User: How can a binder cover exposed hydrophobic side chains while also satisfying the acidic and polar groups around them? That is the problem at this site on a DUF4878 domain-containing protein from Carbonactinospora thermoautotrophica.

The target sequence is: MFRGGRQAVTLAVCGLAVAACGGAPGEAKGEKGVRDAVTAFARALVDDDPKAACDQLTDNAKRNAMATFHADTCEKAMERLAASLHDSTRKQAEDVPIAQVKIDGGNASVVFATKFIGEQDFDLKRVDGRWLLDDID

The starting minibinder, 91 residues long, is: MSEEEAEKEKLKKYKQEMKFLLYKIYKLLEKVKKKKNLSEEEKKQLERLEEYYKFYQEKILKYGEFLNEEEWKNIRRGLKLIYSELEKILQ

Modelled complex:
Amino acid sequence: MFRGGRQAVTLAVCGLAVAACGGAPGEAKGEKGVRDAVTAFARALVDDDPKAACDQLTDNAKRNAMATFHADTCEKAMERLAASLHDSTRKQAEDVPIAQVKIDGGNASVVFATKFIGEQDFDLKRVDGRWLLDDID
Amino acid sequence: MSEEEAEKEKLKKYKQEMKFLLYKIYKLLEKVKKKKNLSEEEKKQLERLEEYYKFYQEKILKYGEFLNEEEWKNIRRGLKLIYSELEKILQ
């Protein structure tokens, strides 16, 4: 009797490998790395994971977030940001409306098709082999 | 010469921009407060957004003549978020 579950096992392995594989978001050098950084930041906000959100920011962006939300730590600032978001903004974060990615050496920008968290674009910098959000203006 | 004058003019423009943004937020708040059938989550969000609005309004009123460009940018970032989220409650 060769009744197998061979087919079901194959599908499960592929799905897990894609979701978990790779290093930190933003390590890819090109457009994929830039998109991954922005997507990871947005998902961290809606998943209530302020540490992951902060891990996607430069030191400059962390400092500015703390000042904006009057917080003693980046994580507290990200908690306050996430708590400020309407459900429709949280839904946007599941599929961030990126229209364009521009890369110039160690600098990048993402332009949104519609504003995301009140912003038309994000600026990123490559720091120690990783794209991080630097200026959310 | 003109570097100091340019910086002063830049900060004046930030102040004008923020006054306008505060007014826009005030008008949105009036509309949102009149909206019927806000969800409990939207009511909590409105309280938080209005708290931040008042915080920024007071900061501009008390300290506006002493803020540098980075401080103005941080205020603008916060006010733009408040405006955007109030629009979503209104829709």

Expert: Burying nonpolar surface generally favors association, while burying a polar group without a partner costs energy. All structures and binding effects here are computed predictions, not laboratory measurements. Substitutions are always in the binder, and each variant is compared with the parent, the best design so far. Only an improvement replaces it.

User: What do p.Phe55Leu in helix 2 and p.Leu81Phe in helix 3 do together?

Expert: The pair is predicted to be harmful. Binder position 55 still rests against target His70. Binder Phe81 keeps the leucine's contacts with target Phe69, Leu81 and Ile117, and adds target Ser84 and Leu85. These contacts do not explain the decline, and neither substitution can be singled out.

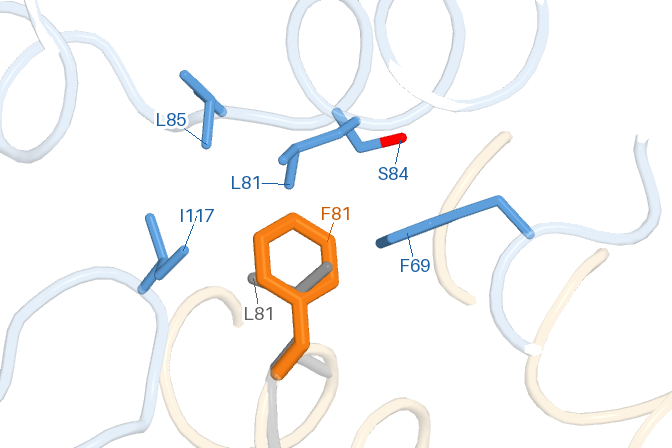
Substitution p.Leu81Phe, with the old side chain gray, the new one orange, and target Phe69, Leu81, Ser84, Leu85 and Ile117 blue. Throughout, dashed lines are the polar contacts of just the one model drawn; a bond that most other predictions lack is treated as absent in the text.

User: What about p.Leu49Lys in helix 2?

Expert: It is predicted to be harmless, with no real gain. The leucine only grazes target Ser84, whereas lysine hydrogen-bonds to its backbone. Binder Gln45 moves its own bond from there to the backbone of target Leu85, so the interactions may simply trade off.

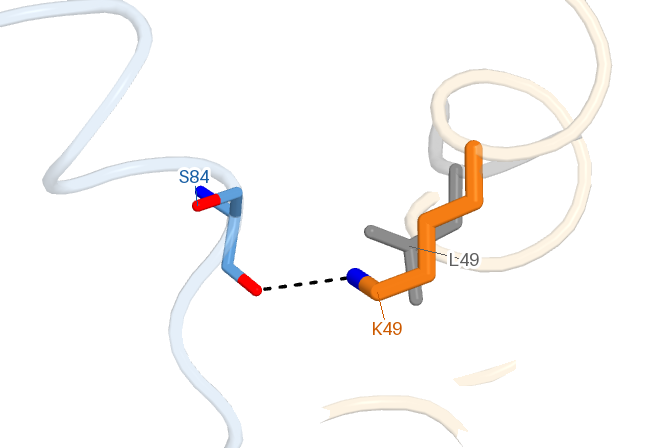
Substitution p.Leu49Lys beside target Ser84.

User: And p.Phe55Arg with p.Glu70Leu?

Expert: This variant is predicted to be severely harmful. Binder Arg55 still meets target His70, but in helix 3, Leu70 gives up the glutamate's salt bridge to target Arg63 and hardly reaches target Asn64. The lost charge pair, the lost aromatic ring or both could be responsible.

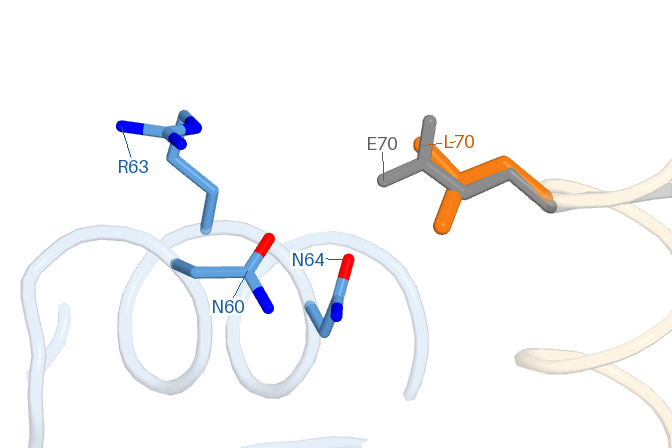
Substitution p.Glu70Leu with target Asn60, Arg63 and Asn64.

User: How does p.Gln45Leu in helix 2 fare?

Expert: It is predicted to be helpful, and this variant becomes the parent. The glutamine hydrogen-bonds to the backbone of target Ser84 and lies against target Ser84 and His86. Leucine gives up the bond, keeps the packing and also reaches target Leu85. Nonpolar contact seems worth more here than a hydrogen bond that water could also supply.

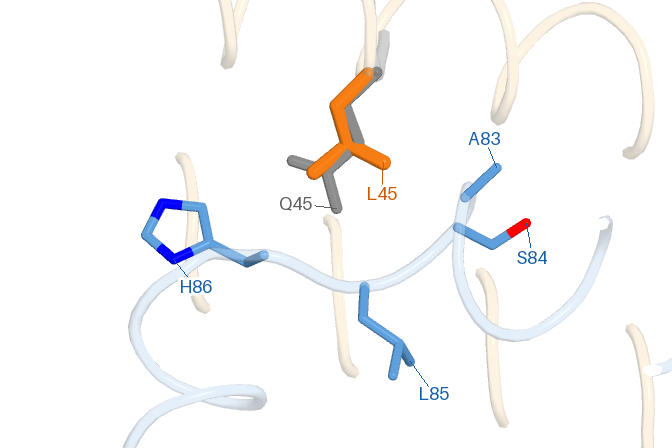
Substitution p.Gln45Leu with target Ala83, Ser84, Leu85 and His86.

User: What happens with p.Glu42Met in helix 2 and p.Arg77Tyr in helix 3?

Expert: Together they are predicted to be harmful. Methionine stays against target His86 without the glutamate's hydrogen bond. Binder Arg77, which bonds to target Thr68 and Asp135 in the starting design, is only loosely engaged in this parent, and tyrosine settles onto target Thr68, Phe69, Glu119 and Ile136. However, binder Lys80 loses its salt bridge to target Glu119, and binder Leu81 parts from target Leu81. The losses may outweigh the new packing.

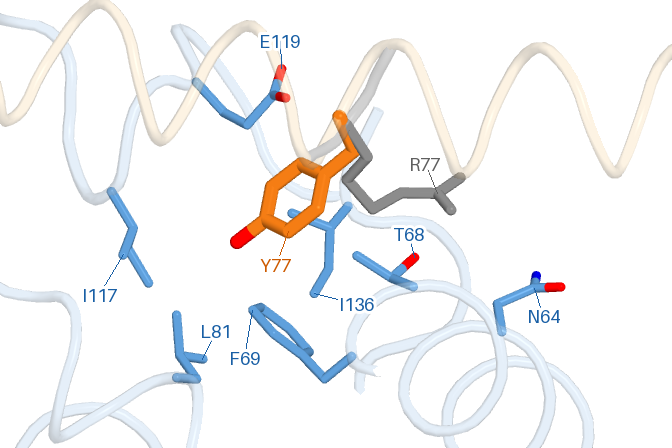
Substitution p.Arg77Tyr among target Thr68, Phe69, Glu119 and Ile136.

User: What about p.Arg77Lys alone?

Expert: The predicted effect is harmful. Unlike the loosely held arginine, lysine lies against target Asp135 and hydrogen-bonds to its backbone, but the bridge from binder Lys80 to target Glu119 disappears again. Keeping the positive charge apparently does not preserve the neighboring interactions.

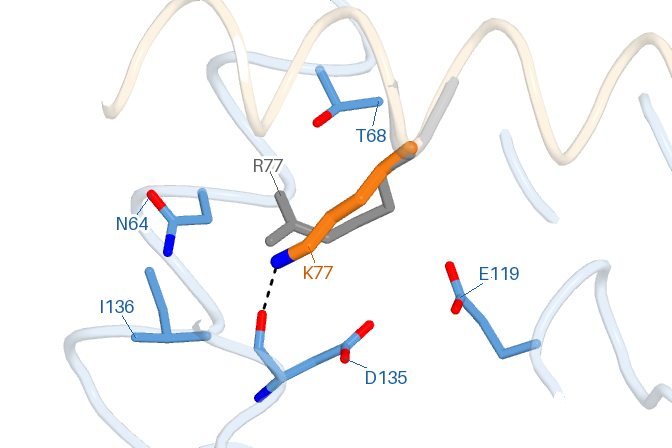
Substitution p.Arg77Lys with target Glu119, Asp135 and Ile136.

User: What does p.Glu85Ser do in helix 3?

Expert: It is predicted to be very harmful. The glutamate lies against target Leu85 and Thr89, hydrogen-bonding to that threonine and to the backbone of target His86. Serine bonds to the backbone of target Ser84 instead, and the binder shifts. Binder Leu45 leaves target Leu85, while binder Lys88 loses its bonds to target Thr89 and Gln92. Glutamate's reach and acceptor oxygens probably hold this region in register.

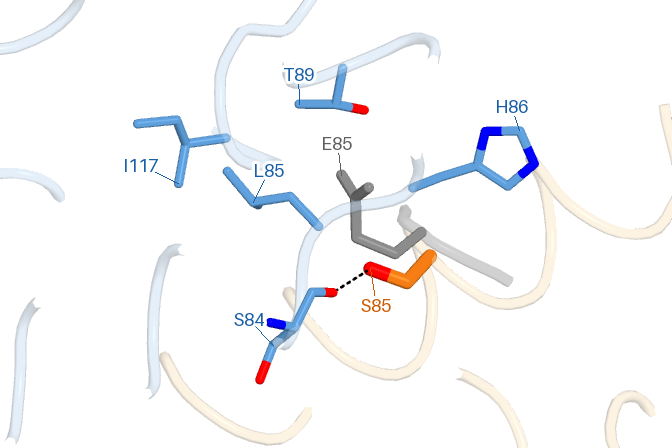
Substitution p.Glu85Ser with target Ser84, Leu85, His86 and Thr89.

User: And p.Glu70Gln with p.Arg77Phe?

Expert: This combination is predicted to be helpful, and both substitutions join Leu45 in the parent. Each old side chain makes only glancing contact. Binder Gln70 now rests on target Asn64, and binder Phe77 nestles among target Thr68, Phe69, Ile117, Glu119, Ile136 and Asp137. Binder Tyr52 gains a hydrogen bond to the backbone of target Phe69, and binder Asn74 reaches target Thr68.

A phenyl ring plausibly suits this partly hydrophobic patch, and the binder's Lys80 salt bridge survives, unlike in the tyrosine variant. Still, neither ring appears alone, so the credit belongs to the pair.

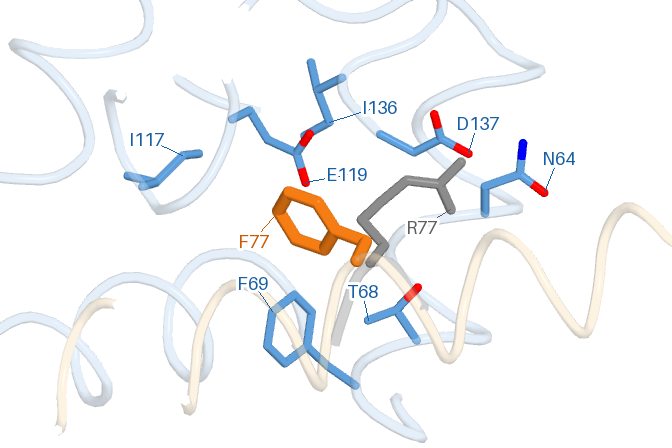
Substitution p.Arg77Phe among target Thr68, Phe69, Ile117, Glu119, Ile136 and Asp137.

User: What does the charge reversal p.Lys88Glu do in helix 3?

Expert: The prediction is harmless, and the parent stays. Both side chains lie against target His86, and a hydrogen bond to target Ser88 replaces one to target Thr89. This polar spot seems to accept either charge.

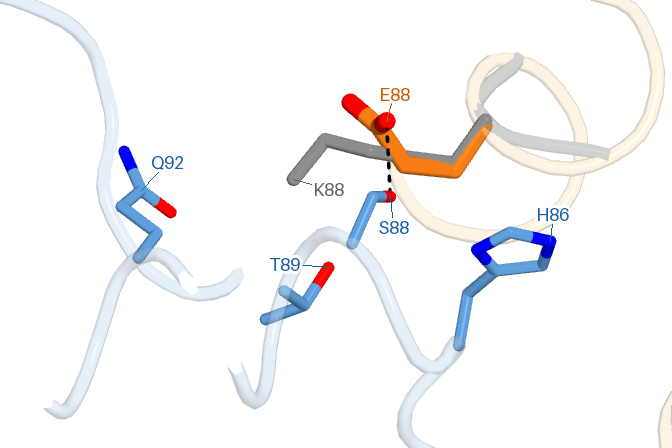
Substitution p.Lys88Glu with target His86, Ser88, Thr89 and Gln92.

User: How about p.Lys73Glu with p.Lys80Glu, in the same helix?

Expert: These reversals are predicted to be harmful. Binder position 73 still touches target Asp137, now bringing like charges together. Binder Glu80 loses the lysine's salt bridge to target Glu119, although binder Arg76 picks up that partner. Repulsion from these acidic loops is a likely cause.

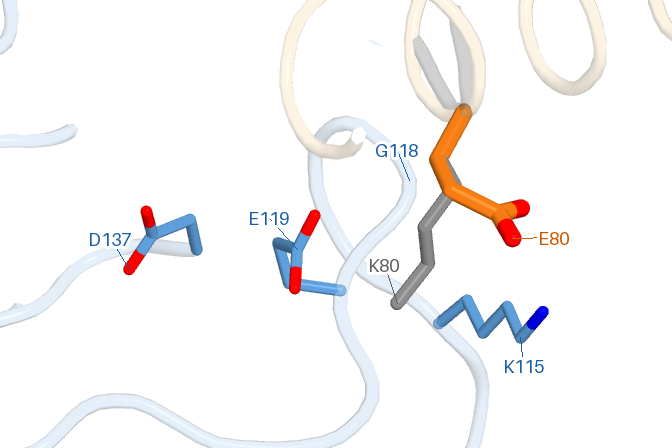
Substitution p.Lys80Glu with target Lys115, Gly118, Glu119 and Asp137.

User: And p.Leu81Ile?

Expert: It is predicted to be harmless and is not kept. Isoleucine retains contact with target Ile117 but not target Phe69 or Leu81, and binder Tyr52 loses its bond to the target backbone. This position apparently tolerates a different aliphatic shape.

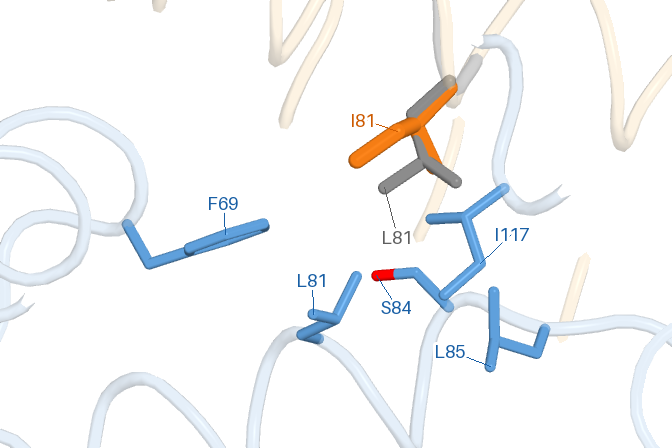
Substitution p.Leu81Ile with target Phe69, Leu81 and Ile117.

User: What follows from p.Phe77Lys with p.Ser84Gln, both in helix 3?

Expert: A strongly harmful effect is predicted. Lysine forms a salt bridge with target Asp135 and touches target Asp137, but abandons the ring's hydrophobic partners. Binder Gln84 hydrogen-bonds to the backbone of target Gly118, which the serine only skims. Meanwhile, binder Tyr52 leaves target Phe69 and binder Lys80 loses its bridge. The new polar contacts seem poor compensation, though the two substitutions cannot be separated.

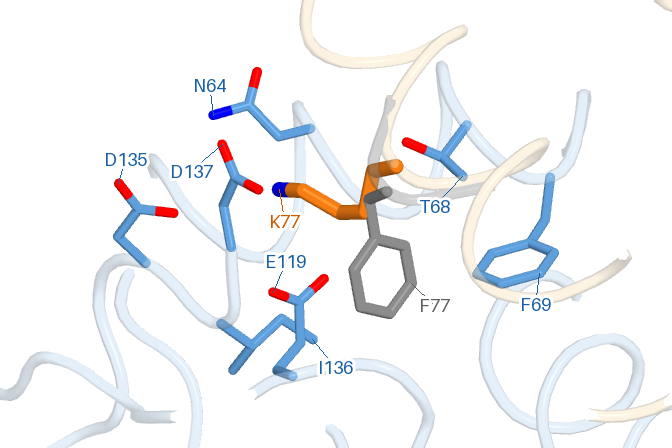
Substitution p.Phe77Lys with target Phe69, Glu119, Asp135 and Asp137.

User: What about p.Lys73Tyr?

Expert: Tyrosine here is predicted to be harmful. The lysine lies along target Asp137, which the ring scarcely reaches. Binder Arg76 also loses its salt bridge to that aspartate, and binder Asn74 leaves target Thr68. A flexible, positive side chain probably suits this acidic neighbor better.

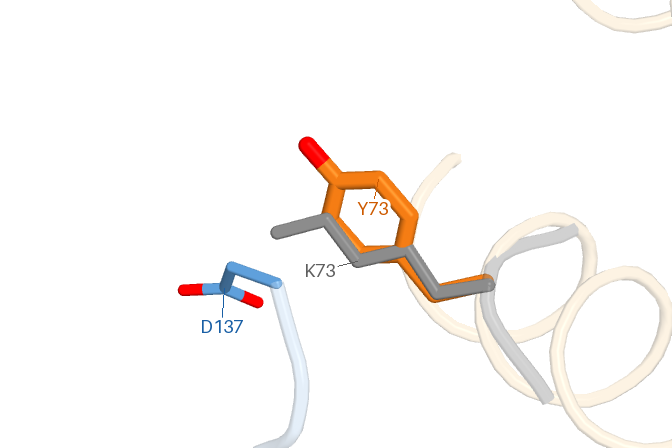
Substitution p.Lys73Tyr beside target Asp137.

User: How do p.Glu42Phe and p.Gln70Val fare?

Expert: They are predicted to be harmful together. Phenylalanine touches target His86 but cannot replace the glutamate's hydrogen bond, and the shorter valine largely loses the glutamine's contact with target Asn64. Either loss could matter.

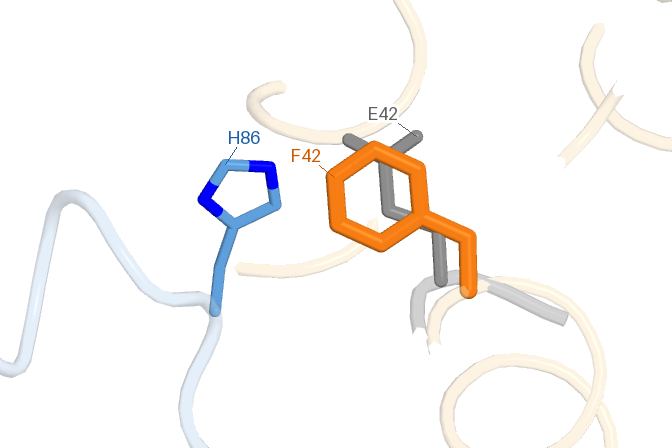
Substitution p.Glu42Phe beside target His86.

User: And p.Lys73Glu with p.Glu85Ile?

Expert: The variant is predicted to be severely harmful. It cannot be placed reliably on the target, so its contacts are unknown. Judging from the parent, it would put a negative charge beside target Asp137 and remove the hydrogen bonds to target His86 and Thr89.

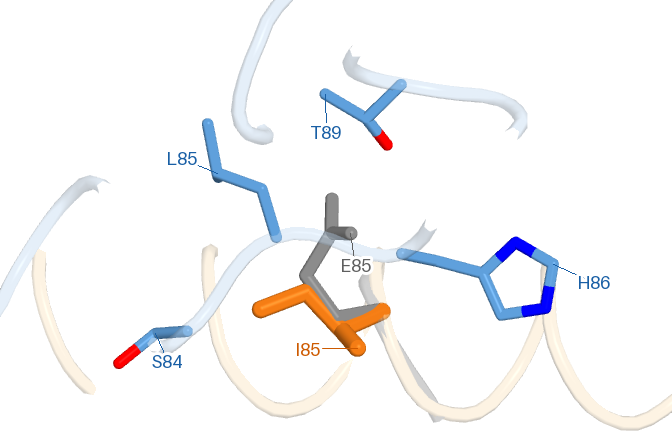
Substitution p.Glu85Ile, with the variant laid onto the parent's pose, beside target Ser84, Leu85, His86 and Thr89.

User: What does p.Ile89His do in helix 3?

Expert: It is predicted to be harmful. Histidine presses against target His86, which the isoleucine only brushes, but binder Glu42 loses both its bond and its packing there, and binder Leu45 leaves target Leu85. The new contact may displace more useful ones.

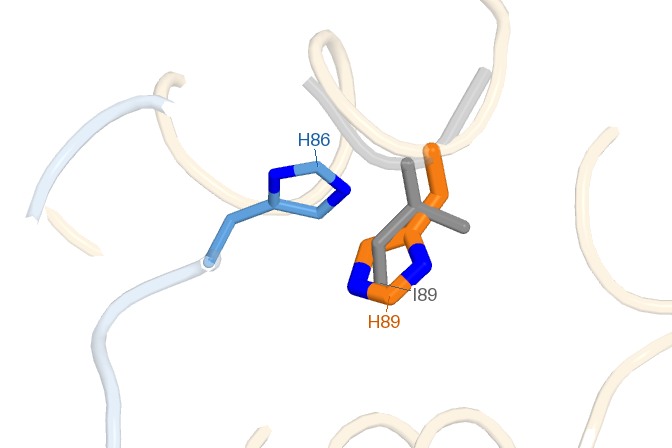
Substitution p.Ile89His beside target His86.

User: What about p.Asn37Asp in a loop, with p.Tyr52Met in helix 2?

Expert: This pair is predicted to be harmless, leaving the parent unchanged. Binder position 37 has no lasting target contact either way. Methionine keeps the tyrosine's packing against target Phe69 without its backbone hydrogen bond, suggesting that the bond is dispensable.

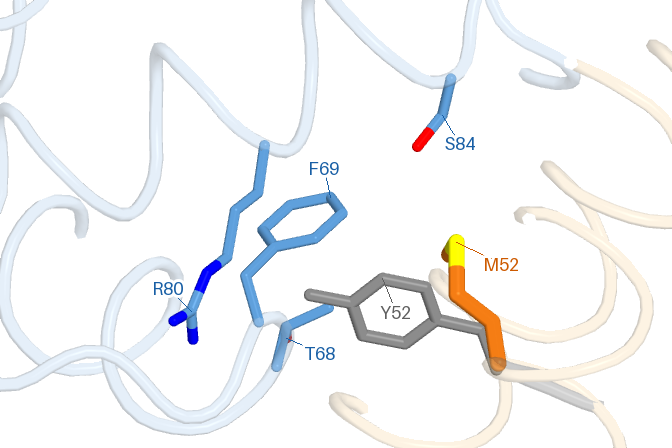
Substitution p.Tyr52Met with target Thr68, Phe69, Arg80 and Ser84.

User: And p.Tyr52His alone?

Expert: Again the prediction is harmless, with no gain to carry forward. Histidine loses both interactions with target Phe69 and only grazes target Ser84, so binder position 52 seems to contribute little in this parent.

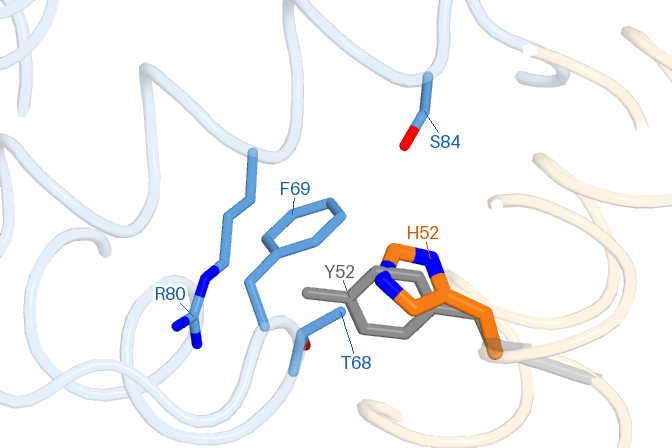
Substitution p.Tyr52His with target Thr68, Phe69, Arg80 and Ser84.

User: What happens with p.Phe77Asn and p.Leu81Gly?

Expert: They are predicted to be very harmful, and no dependable bound arrangement emerges. In the parent, both side chains cover target Phe69 and Ile117. Replacing them probably strips out the hydrophobic center of the interface, and glycine may also destabilize the helix.

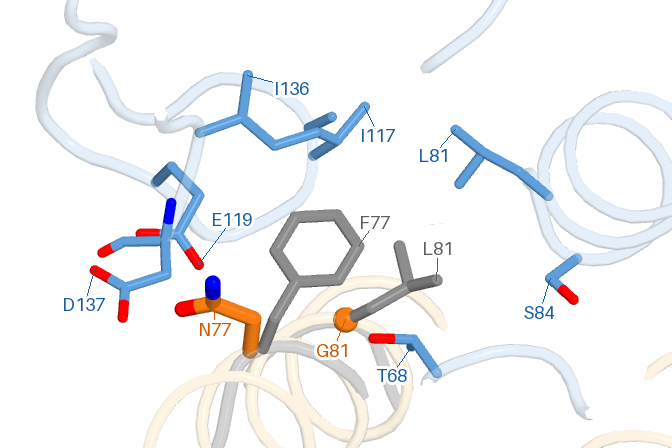
Substitutions p.Phe77Asn and p.Leu81Gly, with the variant laid onto the parent's pose, near target Thr68, Leu81, Ile117 and Ile136.

User: Which design is best overall?

Expert: The one carrying p.Gln45Leu, p.Glu70Gln and p.Arg77Phe. Together these are predicted to be greatly helpful relative to the start, and the interface is modelled with confidence.

Its sequence is: MSEEEAEKEKLKKYKQEMKFLLYKIYKLLEKVKKKKNLSEEEKKLLERLEEYYKFYQEKILKYGEFLNEQEWKNIRFGLKLIYSELEKILQ

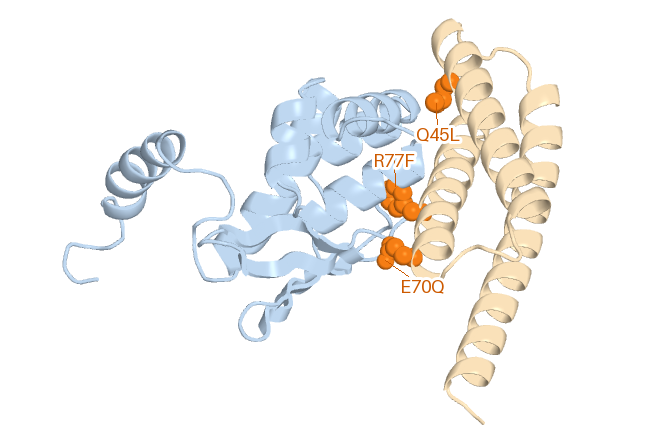
The final complex, with the target pale blue, the binder pale orange and the side chains changed from the start as orange spheres.

User: What does this target want from a binder?

Expert: The predictions favor a hydrophobic center, with binder Phe77 and an aliphatic residue at binder position 81 facing the patch around target Phe69 and Ile117. They also favor binder Leu45 against target Leu85. Nearby, binder Glu85 appears to anchor the target's His86 backbone and Thr89 through hydrogen bonds, probably supported by binder Glu42.

Positive side chains at binder positions 73, 76 and 80 complement target Asp137 and Glu119, and every variant that loses the bridge from binder Lys80 fares worse. Binder Gln70 fits against target Asn64, although its separate value is unknown. Binder positions 49, 52 and 88 tolerate the replacements examined.

The predictions disfavor lysine at binder position 77, stripping the hydrophobic center, shortening binder Glu85, placing acids opposite the acidic loops, and adding a contact at target His86 that displaces its existing partners.